User: The target is a type II toxin-antitoxin system RelE/ParE family toxin, and the binder is a nanobody. Both are numbered sequentially along the chain shown.
Target sequence: MFDVITHPDALLELKQLPDELRGRMFRLIERLRMDGNQLKMPHSKVIGGGLFELRIGDKNIARTLYAFEIDQRIYLLHAFVKKTQKTPTGTIEIARKRLKEMNK
Starting nanobody, the first running best: EVQLLESGGGLVQPGGSLRLSCAASGRTSGIDSMAWFRQAPGKERELVSEISRGGSTYYADSVKGRFTISRDNSKNTLYLQMNSLKPEDTAVYYCNALTPYGFNYRLYWGQGTLVTVSS

A model of the two together, with the target as the first chain:
């Protein structure tokens, strides 16, 4: 079991997810907390550079970018909705900035 | 605090139907979404269906067209109508509620109700 620590801005993004996606994302986050690095496709995708992506939805895909840290911690960094399979570079930059903020 | 109690499980033949109920009690006014999960022997717990606060529904591919989720907010009760049951539907079924908790959200679980589909 992992300790999940959510960046304050990511928490606001999660709360603001569309009604039909919010519950599924929080339930997937709970699965991530339990499974950690054993969580696999289609629920988690490796982004690279220490970043991973939770994935839900058929038409409107919600994503949460996260990173593992020492001592079985997981940082939740950025939640957003997208309509394509490719993770935009801007979302990766947001996540990396927030990760640096949390590691201070 | 929210408490969840499932009922309606039992033994049924393939092709049969069951209706599961989940009564919510405690601080139920803040419940956001509710869901059914199931866990078959030797397998991981899996999401079966979810209903949002606004009534939007989600179904796992394995149950689409056969299962129907609904909720009655006046009774604080979640339902799962299961039709055309198959042996692979055999599992303990768990009720689950998502509710605000401080700045965050918390998941509450029921004790589960056993569904057995067998000849």
């Amino acid at each position: 079991m992992f300790d999940v620590i959510t960046h304050p801005d990511a928490l606001l993004e999660l709360k603001q997810l569309p009604d039909e996606l919010r519950g599924r994302m929080f339930r997937l986050i709970e699965r991530l907390r339990m499974d950690g690095n054993q969580l696999k496709m289609p629920h988690s995708k490796v982004i690279g550079g220490g970043l991973f992506e939770l994935r839900i939805g058929d038409k409107n895909i919600a994503r949460t970018l996260y990173a593992f840290e020492i001592d079985q911690r997981i940082y939740l960094l950025h939640a957003f909705v997208k309509k394509t399979q490719k993770t935009p570079t801007g979302t990766i930059e947001i996540a990396r900035k927030r990760l640096k903020e949390m590691n201070k | 605090e929210v408490q969840l109690l499932e009922s309606g499980g039992g033994l049924v033949q393939p092709g049969g139907s069951l209706r599961l109920s989940c009564a919510a009690s405690g601080r139920t006014s803040g419940i956001d979404s509710m869901a059914w999960f199931r866990q078959a022997p030797g397998k991981e717990r899996e999401l079966v269906s979810e209903i949002s606060r606004g009534g939007s529904t989600y179904y796992a591919d394995s149950v689409k067209g056969r299962f129907t989720i609904s909720r009655d907010n006046s009774k604080n009760t979640l339902y799962l109508q299961m039709n055309s049951l198959k042996p692979e539907d055999t599992a303990v079924y768990y009720c689950n509620a998502l509710t605000p908790y401080g700045f965050n959200y918390r998941l509450y679980w029921g004790q589960g109700t056993l569904v057995t589909v067998s000849s």
The structures are models, and whether a substitution strengthens, weakens or maintains binding is judged by computation, not measured. The first mutant is p.Tyr105Ile, in CDR3. Tyr105 rests against the target's Lys15 and Phe26. What happens when isoleucine replaces it?

Reply: The substitution is predicted to impair binding severely, so the starting design remains the running best. Ile105 still meets Phe26 but no longer Lys15. Nearby, the binder's Leu107 loses Arg27 and Glu50 loses its packing against Arg24, although Leu47 now reaches Arg24. A likely reason is that isoleucine, smaller and without an aromatic ring, fills this spot less well.

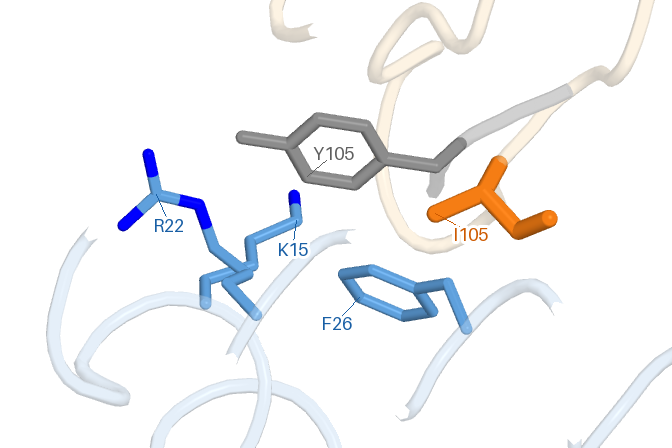
p.Tyr105Ile, with the old side chain in gray, the new one in orange and the target's Lys15, Arg22 and Phe26 in blue. These views use one predicted model apiece and draw its polar contacts as dashes; the discussion ignores those that don't recur across predictions.

User: The next mutant carries two CDR3 substitutions, p.Pro100Leu and p.Phe103Lys. Pro100 has no lasting contact with the target, while the backbone of Phe103 hydrogen-bonds to Lys15. How does the pair do?

Reply: Predicted affinity rises, and both substitutions are carried forward in the new running best. Leu100 now lies against Phe26, whereas Lys103 only grazes Leu11. The backbone bond to Lys15 passes to the binder's Gly102, and Arg53 gains a backbone bond to Asp19. Glu44, in the framework, gives up its salt bridge with the target's Arg31. The new greasy contact between Leu100 and Phe26 may help, but the two changes were made together, so neither can claim the gain.

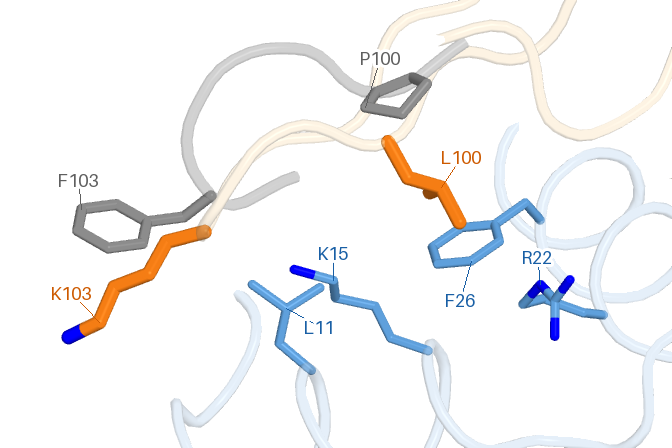
p.Pro100Leu and p.Phe103Lys, shown with the target's Leu11, Lys15, Arg22 and Phe26.

User: On that background comes p.Gly102Val, between those two positions. Gly102 has no side chain to offer, and its backbone hydrogen-bonds to the target's Lys15. What does adding a side chain do?

Reply: This mutant is a better predicted binder, so p.Gly102Val joins the other two substitutions in the running best. Val102 keeps the backbone bond to Lys15, and the backbone of neighbouring Tyr101 adds another. Valine is bulkier than glycine and may favour a loop shape that suits both bonds, though the contacts alone cannot prove it.

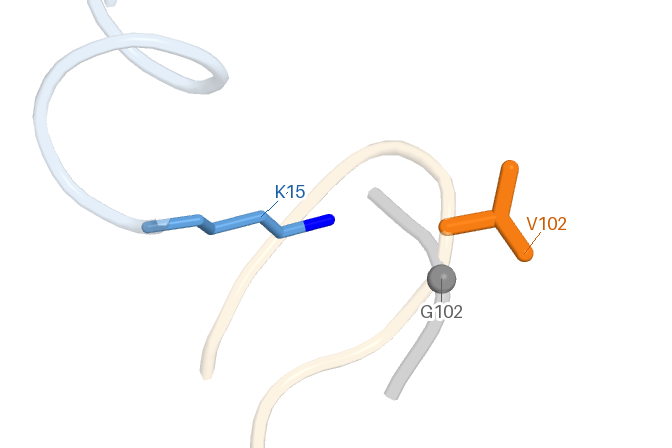
p.Gly102Val beside the target's Lys15.

User: Now p.Leu107Phe, near the end of CDR3. Leu107 sits against the target's Arg27 and Glu30. Does a larger, aromatic side chain change the prediction?

Reply: Hardly: predicted affinity stays about level, and the running best is kept. Phe107 holds on to Arg27 and Glu30 and also reaches Phe26, but the binder's Ala35 loses its contact with Arg27. The added aromatic contact may simply be offset by that loss.

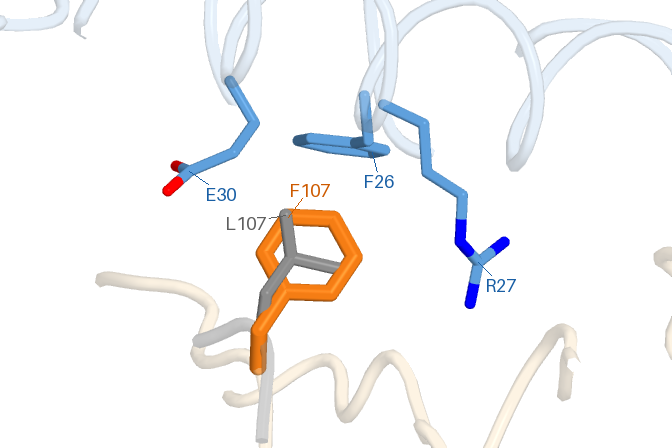
p.Leu107Phe with the target's Phe26, Arg27 and Glu30.

User: Another double mutant: p.Ser33Asp in CDR1 with p.Tyr105Trp in CDR3. Ser33 hydrogen-bonds to the target's Arg27 through both backbone and side chain. In the running best, Tyr105 touches Leu11 and Phe26. What is the verdict?

Reply: The pair is a poorer predicted binder than the running best, which stands. Asp33 forms a salt bridge with Arg27 and touches Gly23, but both of the serine's hydrogen bonds are gone. Trp105 keeps Phe26 and swaps Leu11 for Ile29. Glu50 also loses its contact with Gly23 and its hydrogen bond to the backbone of Arg24. The lost hydrogen bonds may matter, but this mutant cannot say which substitution is responsible.

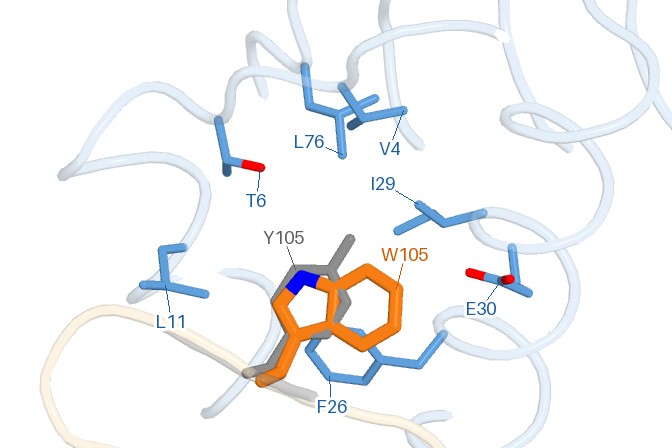
p.Tyr105Trp in the mutant that also carries p.Ser33Asp, with target residues including Leu11, Phe26 and Ile29.

User: Then take p.Ser33Asp alone, with Tyr105 left in place. The serine's two hydrogen bonds to Arg27 are again what is at stake. What is predicted?

Reply: A loss, so Ser33 stays in the running best. The contacts change as they did in the pair: a salt bridge to Arg27 and a touch on Gly23 replace the serine's hydrogen bonds, and Glu50 loses the same two contacts. Opposite charges ought to attract here, yet the new charge pair apparently does not repay what the small polar serine provided.

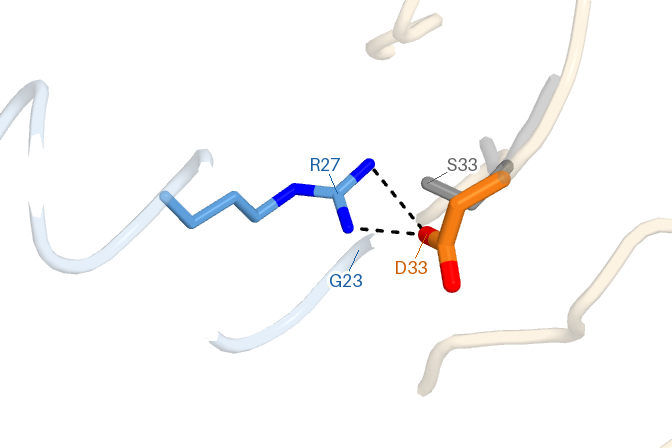
p.Ser33Asp with the target's Gly23 and Arg27.

User: And p.Tyr105Trp alone? It starts from the tyrosine's contacts with the target's Leu11 and Phe26.

Reply: On its own it leaves predicted binding essentially unchanged, and the running best keeps its tyrosine. Trp105 again rests on Phe26 and Ile29 instead of Leu11. Both side chains are large and aromatic, which probably explains why one can stand in for the other. The predicted loss in the pair therefore appears to come mainly from p.Ser33Asp.

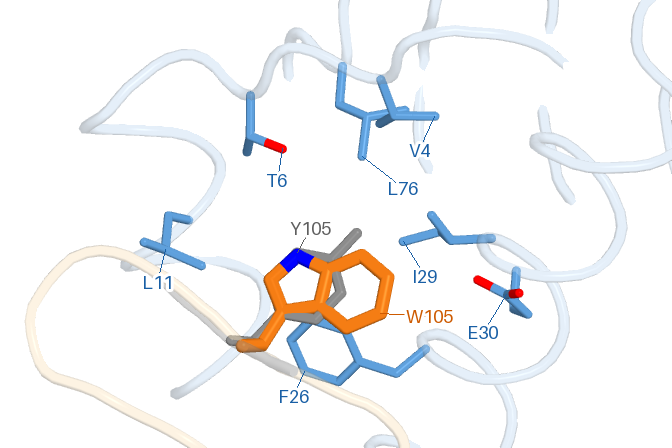
p.Tyr105Trp as a single substitution, with target residues including Leu11, Phe26 and Ile29.

User: Turn to CDR2 and p.Arg53Gln. Arg53 contacts the target's Asp19 through a backbone hydrogen bond. What if the positive charge goes?

Reply: Predicted affinity barely moves, so Arg53 remains in the running best. Gln53 makes the same backbone bond to Asp19. Since the recorded contact never depended on the side chain, losing the arginine's charge plausibly costs little.

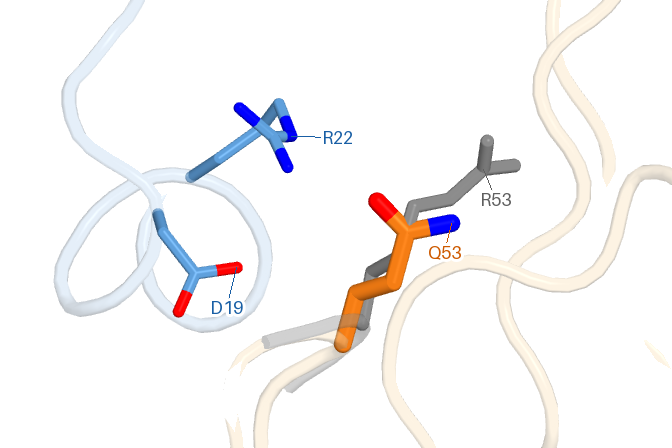
p.Arg53Gln near the target's Asp19 and Arg22.

User: Next is p.Ala35Val, in CDR1. Ala35 is a small residue lying against the target's Arg27. Is there room for a little more bulk?

Reply: The mutant is predicted to bind about as well as the running best, which is retained. Val35 still meets Arg27, but Phe37 lets go of that arginine, and Glu50 loses Gly23 and its bond to the backbone of Arg24. Those same Glu50 losses accompany p.Ser33Asp, so they probably do not explain that mutant's predicted decline by themselves. Here the slightly larger greasy side chain may compensate for them.

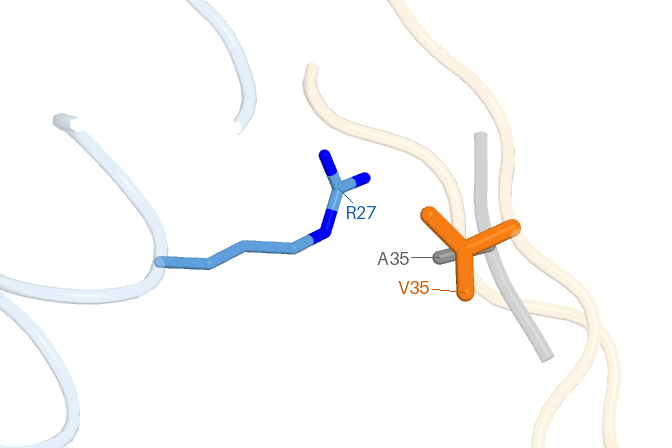
p.Ala35Val against the target's Arg27.

User: Consider p.Lys103Thr, which replaces one of the side chains carried forward earlier. Lys103 makes only marginal contact with the target's Leu11 and Lys15. Does the lysine matter?

Reply: Not noticeably: the prediction is a tie, and Lys103 stays in the running best. Thr103 has the same marginal contacts. With so little touching the target, neither the length nor the charge of the lysine seems important. This does not show what p.Phe103Lys contributed earlier, because phenylalanine is not retested.

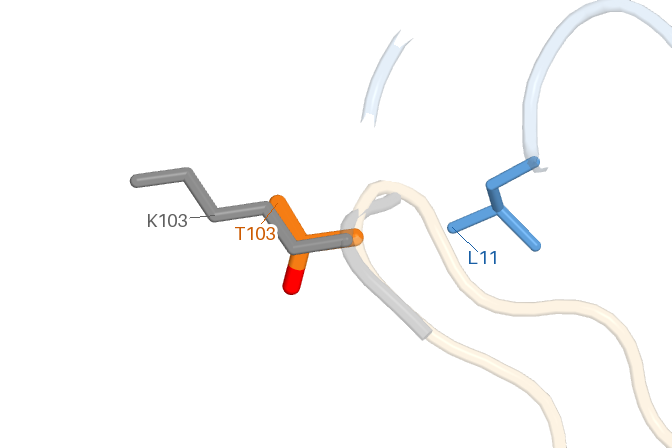
p.Lys103Thr near the target's Leu11.

User: Now p.Leu98Pro, early in CDR3. Leu98 lies against the target's Phe26. Can proline do the same job?

Reply: Predicted affinity falls steeply, and Leu98 is kept. Pro98 actually touches both Phe26 and Arg27, but the surroundings suffer: Ser33 loses its backbone bond to Arg27, Ala35 its contact with Arg27, and Glu50 its bond to the backbone of Arg24. Proline's rigid ring restricts the backbone, so it may disturb the loop's shape.

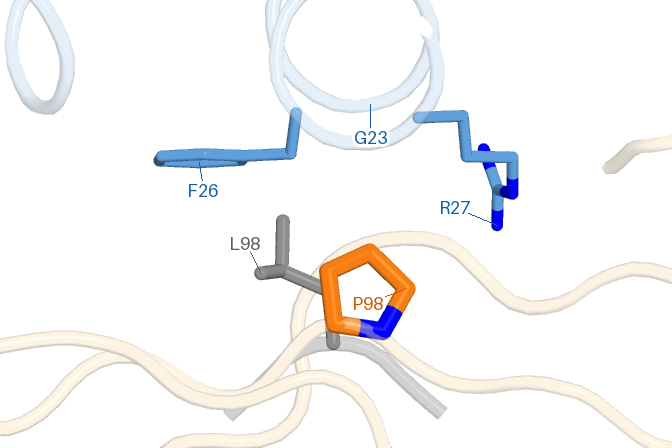
p.Leu98Pro with the target's Gly23, Phe26 and Arg27.

User: A double mutant returns to that position: p.Leu98Tyr with p.Val102Met. Leu98 touches Phe26, and the backbone of Val102 bonds to Lys15. What does the model say?

Reply: A large predicted loss, leaving the running best as it was. Tyr98 spreads over Gly23, Phe26 and Arg27, and Met102 keeps the backbone bond to Lys15, but Arg53 loses its backbone bond to Asp19. More contact at position 98 is clearly not enough. The bulky ring may push the binder out of place, though the paired design leaves the blame unassigned.

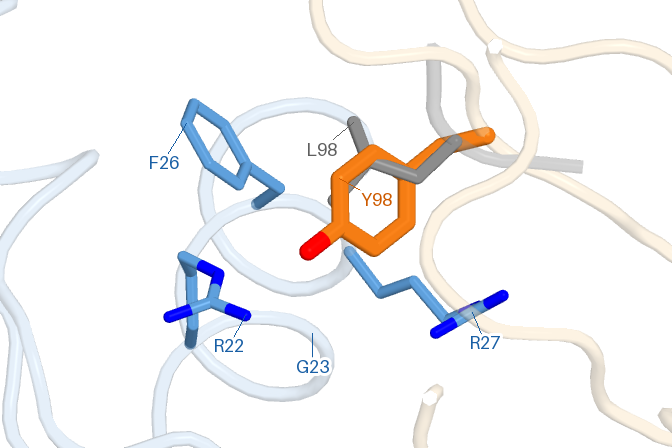
p.Leu98Tyr with the target's Arg22, Gly23, Phe26 and Arg27.

User: What about p.Leu98Phe together with p.Tyr101Asn? The starting contacts are Leu98 against Phe26 and the Tyr101 backbone bonded to Lys15.

Reply: The running best survives again, because this pair is predicted to impair binding badly. Phe98 touches Gly23 and Phe26, and Asn101 retains the backbone bond to Lys15. As with the tyrosine mutant, Arg53 loses its bond to Asp19. A ring too large for position 98 would fit both results, but neither mutant tests it alone.

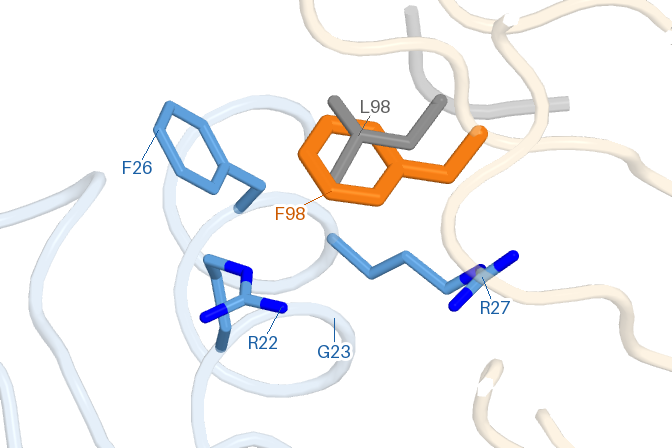
p.Leu98Phe with the target's Arg22, Gly23, Phe26 and Arg27.

User: The next pair is p.Glu50Lys in CDR2 and p.Tyr105Asp in CDR3. Glu50 forms a salt bridge with Arg27, bonds to the backbone of Arg24 and touches Gly23. Tyr105 covers Leu11 and Phe26. What follows from changing both?

Reply: A steep predicted fall, so neither substitution is adopted. The model does not settle on a reliable binding arrangement, which means there are no new contacts to interpret. Charge offers a reasonable guess: Lys50 would face the target's Arg24 and Arg27 with a like charge, while Asp105 would put an acid where an aromatic ring met Phe26. Their separate shares are unknown.

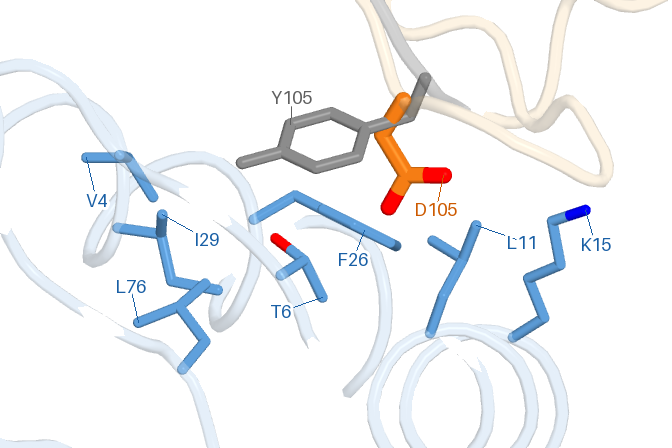
p.Tyr105Asp laid onto the earlier design's pose, with target residues including Leu11, Lys15 and Phe26.

User: Now p.Asp32Asn in CDR1 with p.Tyr105Pro in CDR3. Asp32 has a salt bridge with the target's Arg22 but also sits near the acidic Asp19. Tyr105 again touches Leu11 and Phe26. Which way does this go?

Reply: Down: it is a poorer predicted binder, and the running best holds. Asn32 hydrogen-bonds to Arg22 in place of the salt bridge. Pro105 still touches Leu11 and Phe26, while Leu100 loses Lys15. Losing a charge at 32 and an aromatic ring at 105 could each hurt, and this pair cannot separate them.

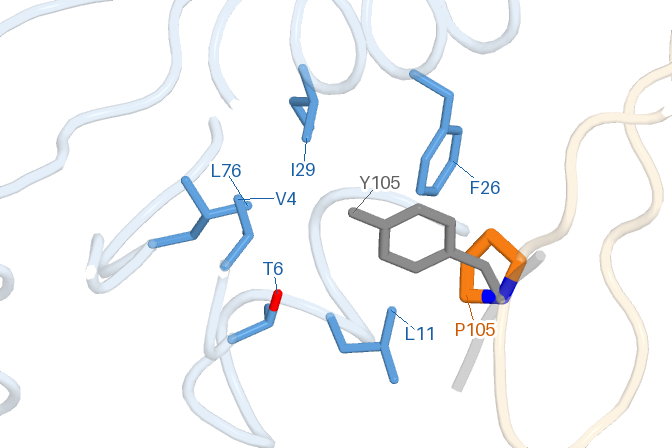
p.Tyr105Pro with target residues including Leu11, Phe26 and Ile29.

User: Then p.Asp32Gln, alone. It also removes the charge that pairs with Arg22 and sits uneasily near Asp19. What is the effect?

Reply: The model predicts a loss, and Asp32 stays. Gln32 rests against Arg22 without a salt bridge. Arg53 loses its backbone bond to Asp19, Leu107 loses Arg27, and the binder's Glu44 ends up near the target's acidic Asp35. The attraction to Arg22 probably outweighs the repulsion from Asp19.

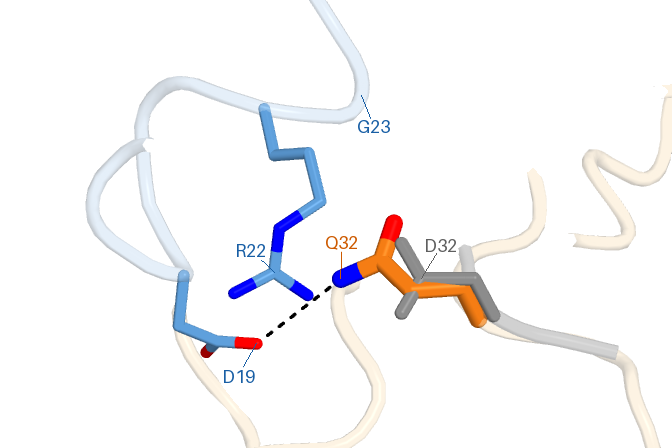
p.Asp32Gln with the target's Asp19, Arg22 and Gly23.

User: And p.Leu98Val with p.Tyr105Phe? The first trims the side chain on Phe26; the second removes the hydroxyl from the ring that touches Leu11 and Phe26.

Reply: Predicted binding is much the same, so the running best is unchanged. Val98 touches Phe26 and Arg27, and Phe105 meets Phe26 and Ile29, while Ala35 loses Arg27. Both positions keep their greasy character, and 105 keeps its ring, which may be why the pair is tolerated. Opposing effects could still be hidden.

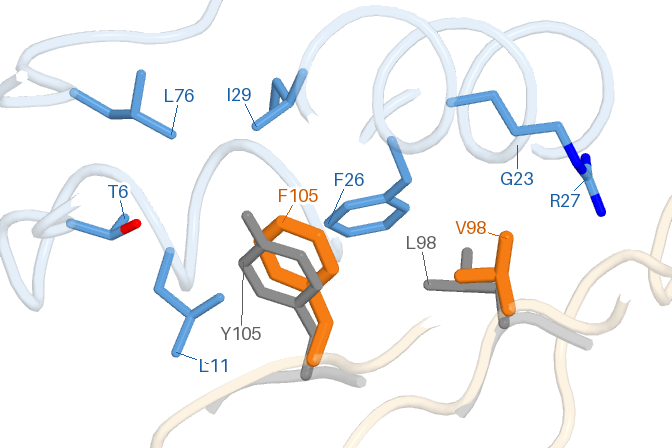
p.Leu98Val and p.Tyr105Phe, with target residues including Leu11, Phe26, Arg27 and Ile29.

User: Which design is the overall best, and what does this target want from a binder?

Reply: The overall best carries p.Pro100Leu, p.Phe103Lys and p.Gly102Val, and is a better predicted binder than the starting design.
Final nanobody sequence: EVQLLESGGGLVQPGGSLRLSCAASGRTSGIDSMAWFRQAPGKERELVSEISRGGSTYYADSVKGRFTISRDNSKNTLYLQMNSLKPEDTAVYYCNALTLYVKNYRLYWGQGTLVTVSS

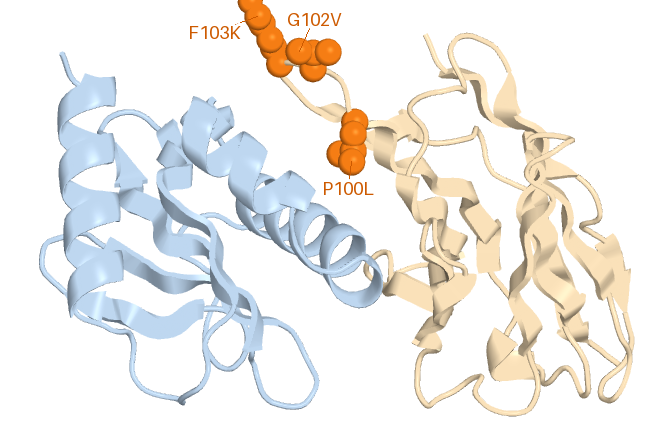
The whole final complex, with the target in pale blue, the binder in pale orange and the side chains that differ from the start as orange spheres.

The predictions favor matching the target's mix of positive charge and greasy surface. At position 32, keep an acid for Arg22: glutamine alone is predicted to be worse. At 33, keep the small, polar serine that hydrogen-bonds to Arg27, since aspartate is a poor trade even with its salt bridge. Glu50 suits Arg24 and Arg27, and reversing its charge looks risky, though that was tried only in a pair.

Against Phe26, position 105 favors a large aromatic side chain. Tryptophan matches tyrosine, phenylalanine is tolerated alongside p.Leu98Val, and isoleucine is much worse. Proline and aspartate appear only in poorer pairs. Position 98 favors a modest aliphatic residue: leucine serves well and valine is tolerated in a pair. Avoid proline there, and be wary of large rings, whose predicted losses came with other changes. Leucine at 100 and valine at 102 belong to the best design, but only valine's gain is isolated.

Positions 35, 53, 103 and 107 are more forgiving of the single substitutions tried. Above all, a new contact is not automatically a gain: the predictions favor additions that leave the surrounding interface intact.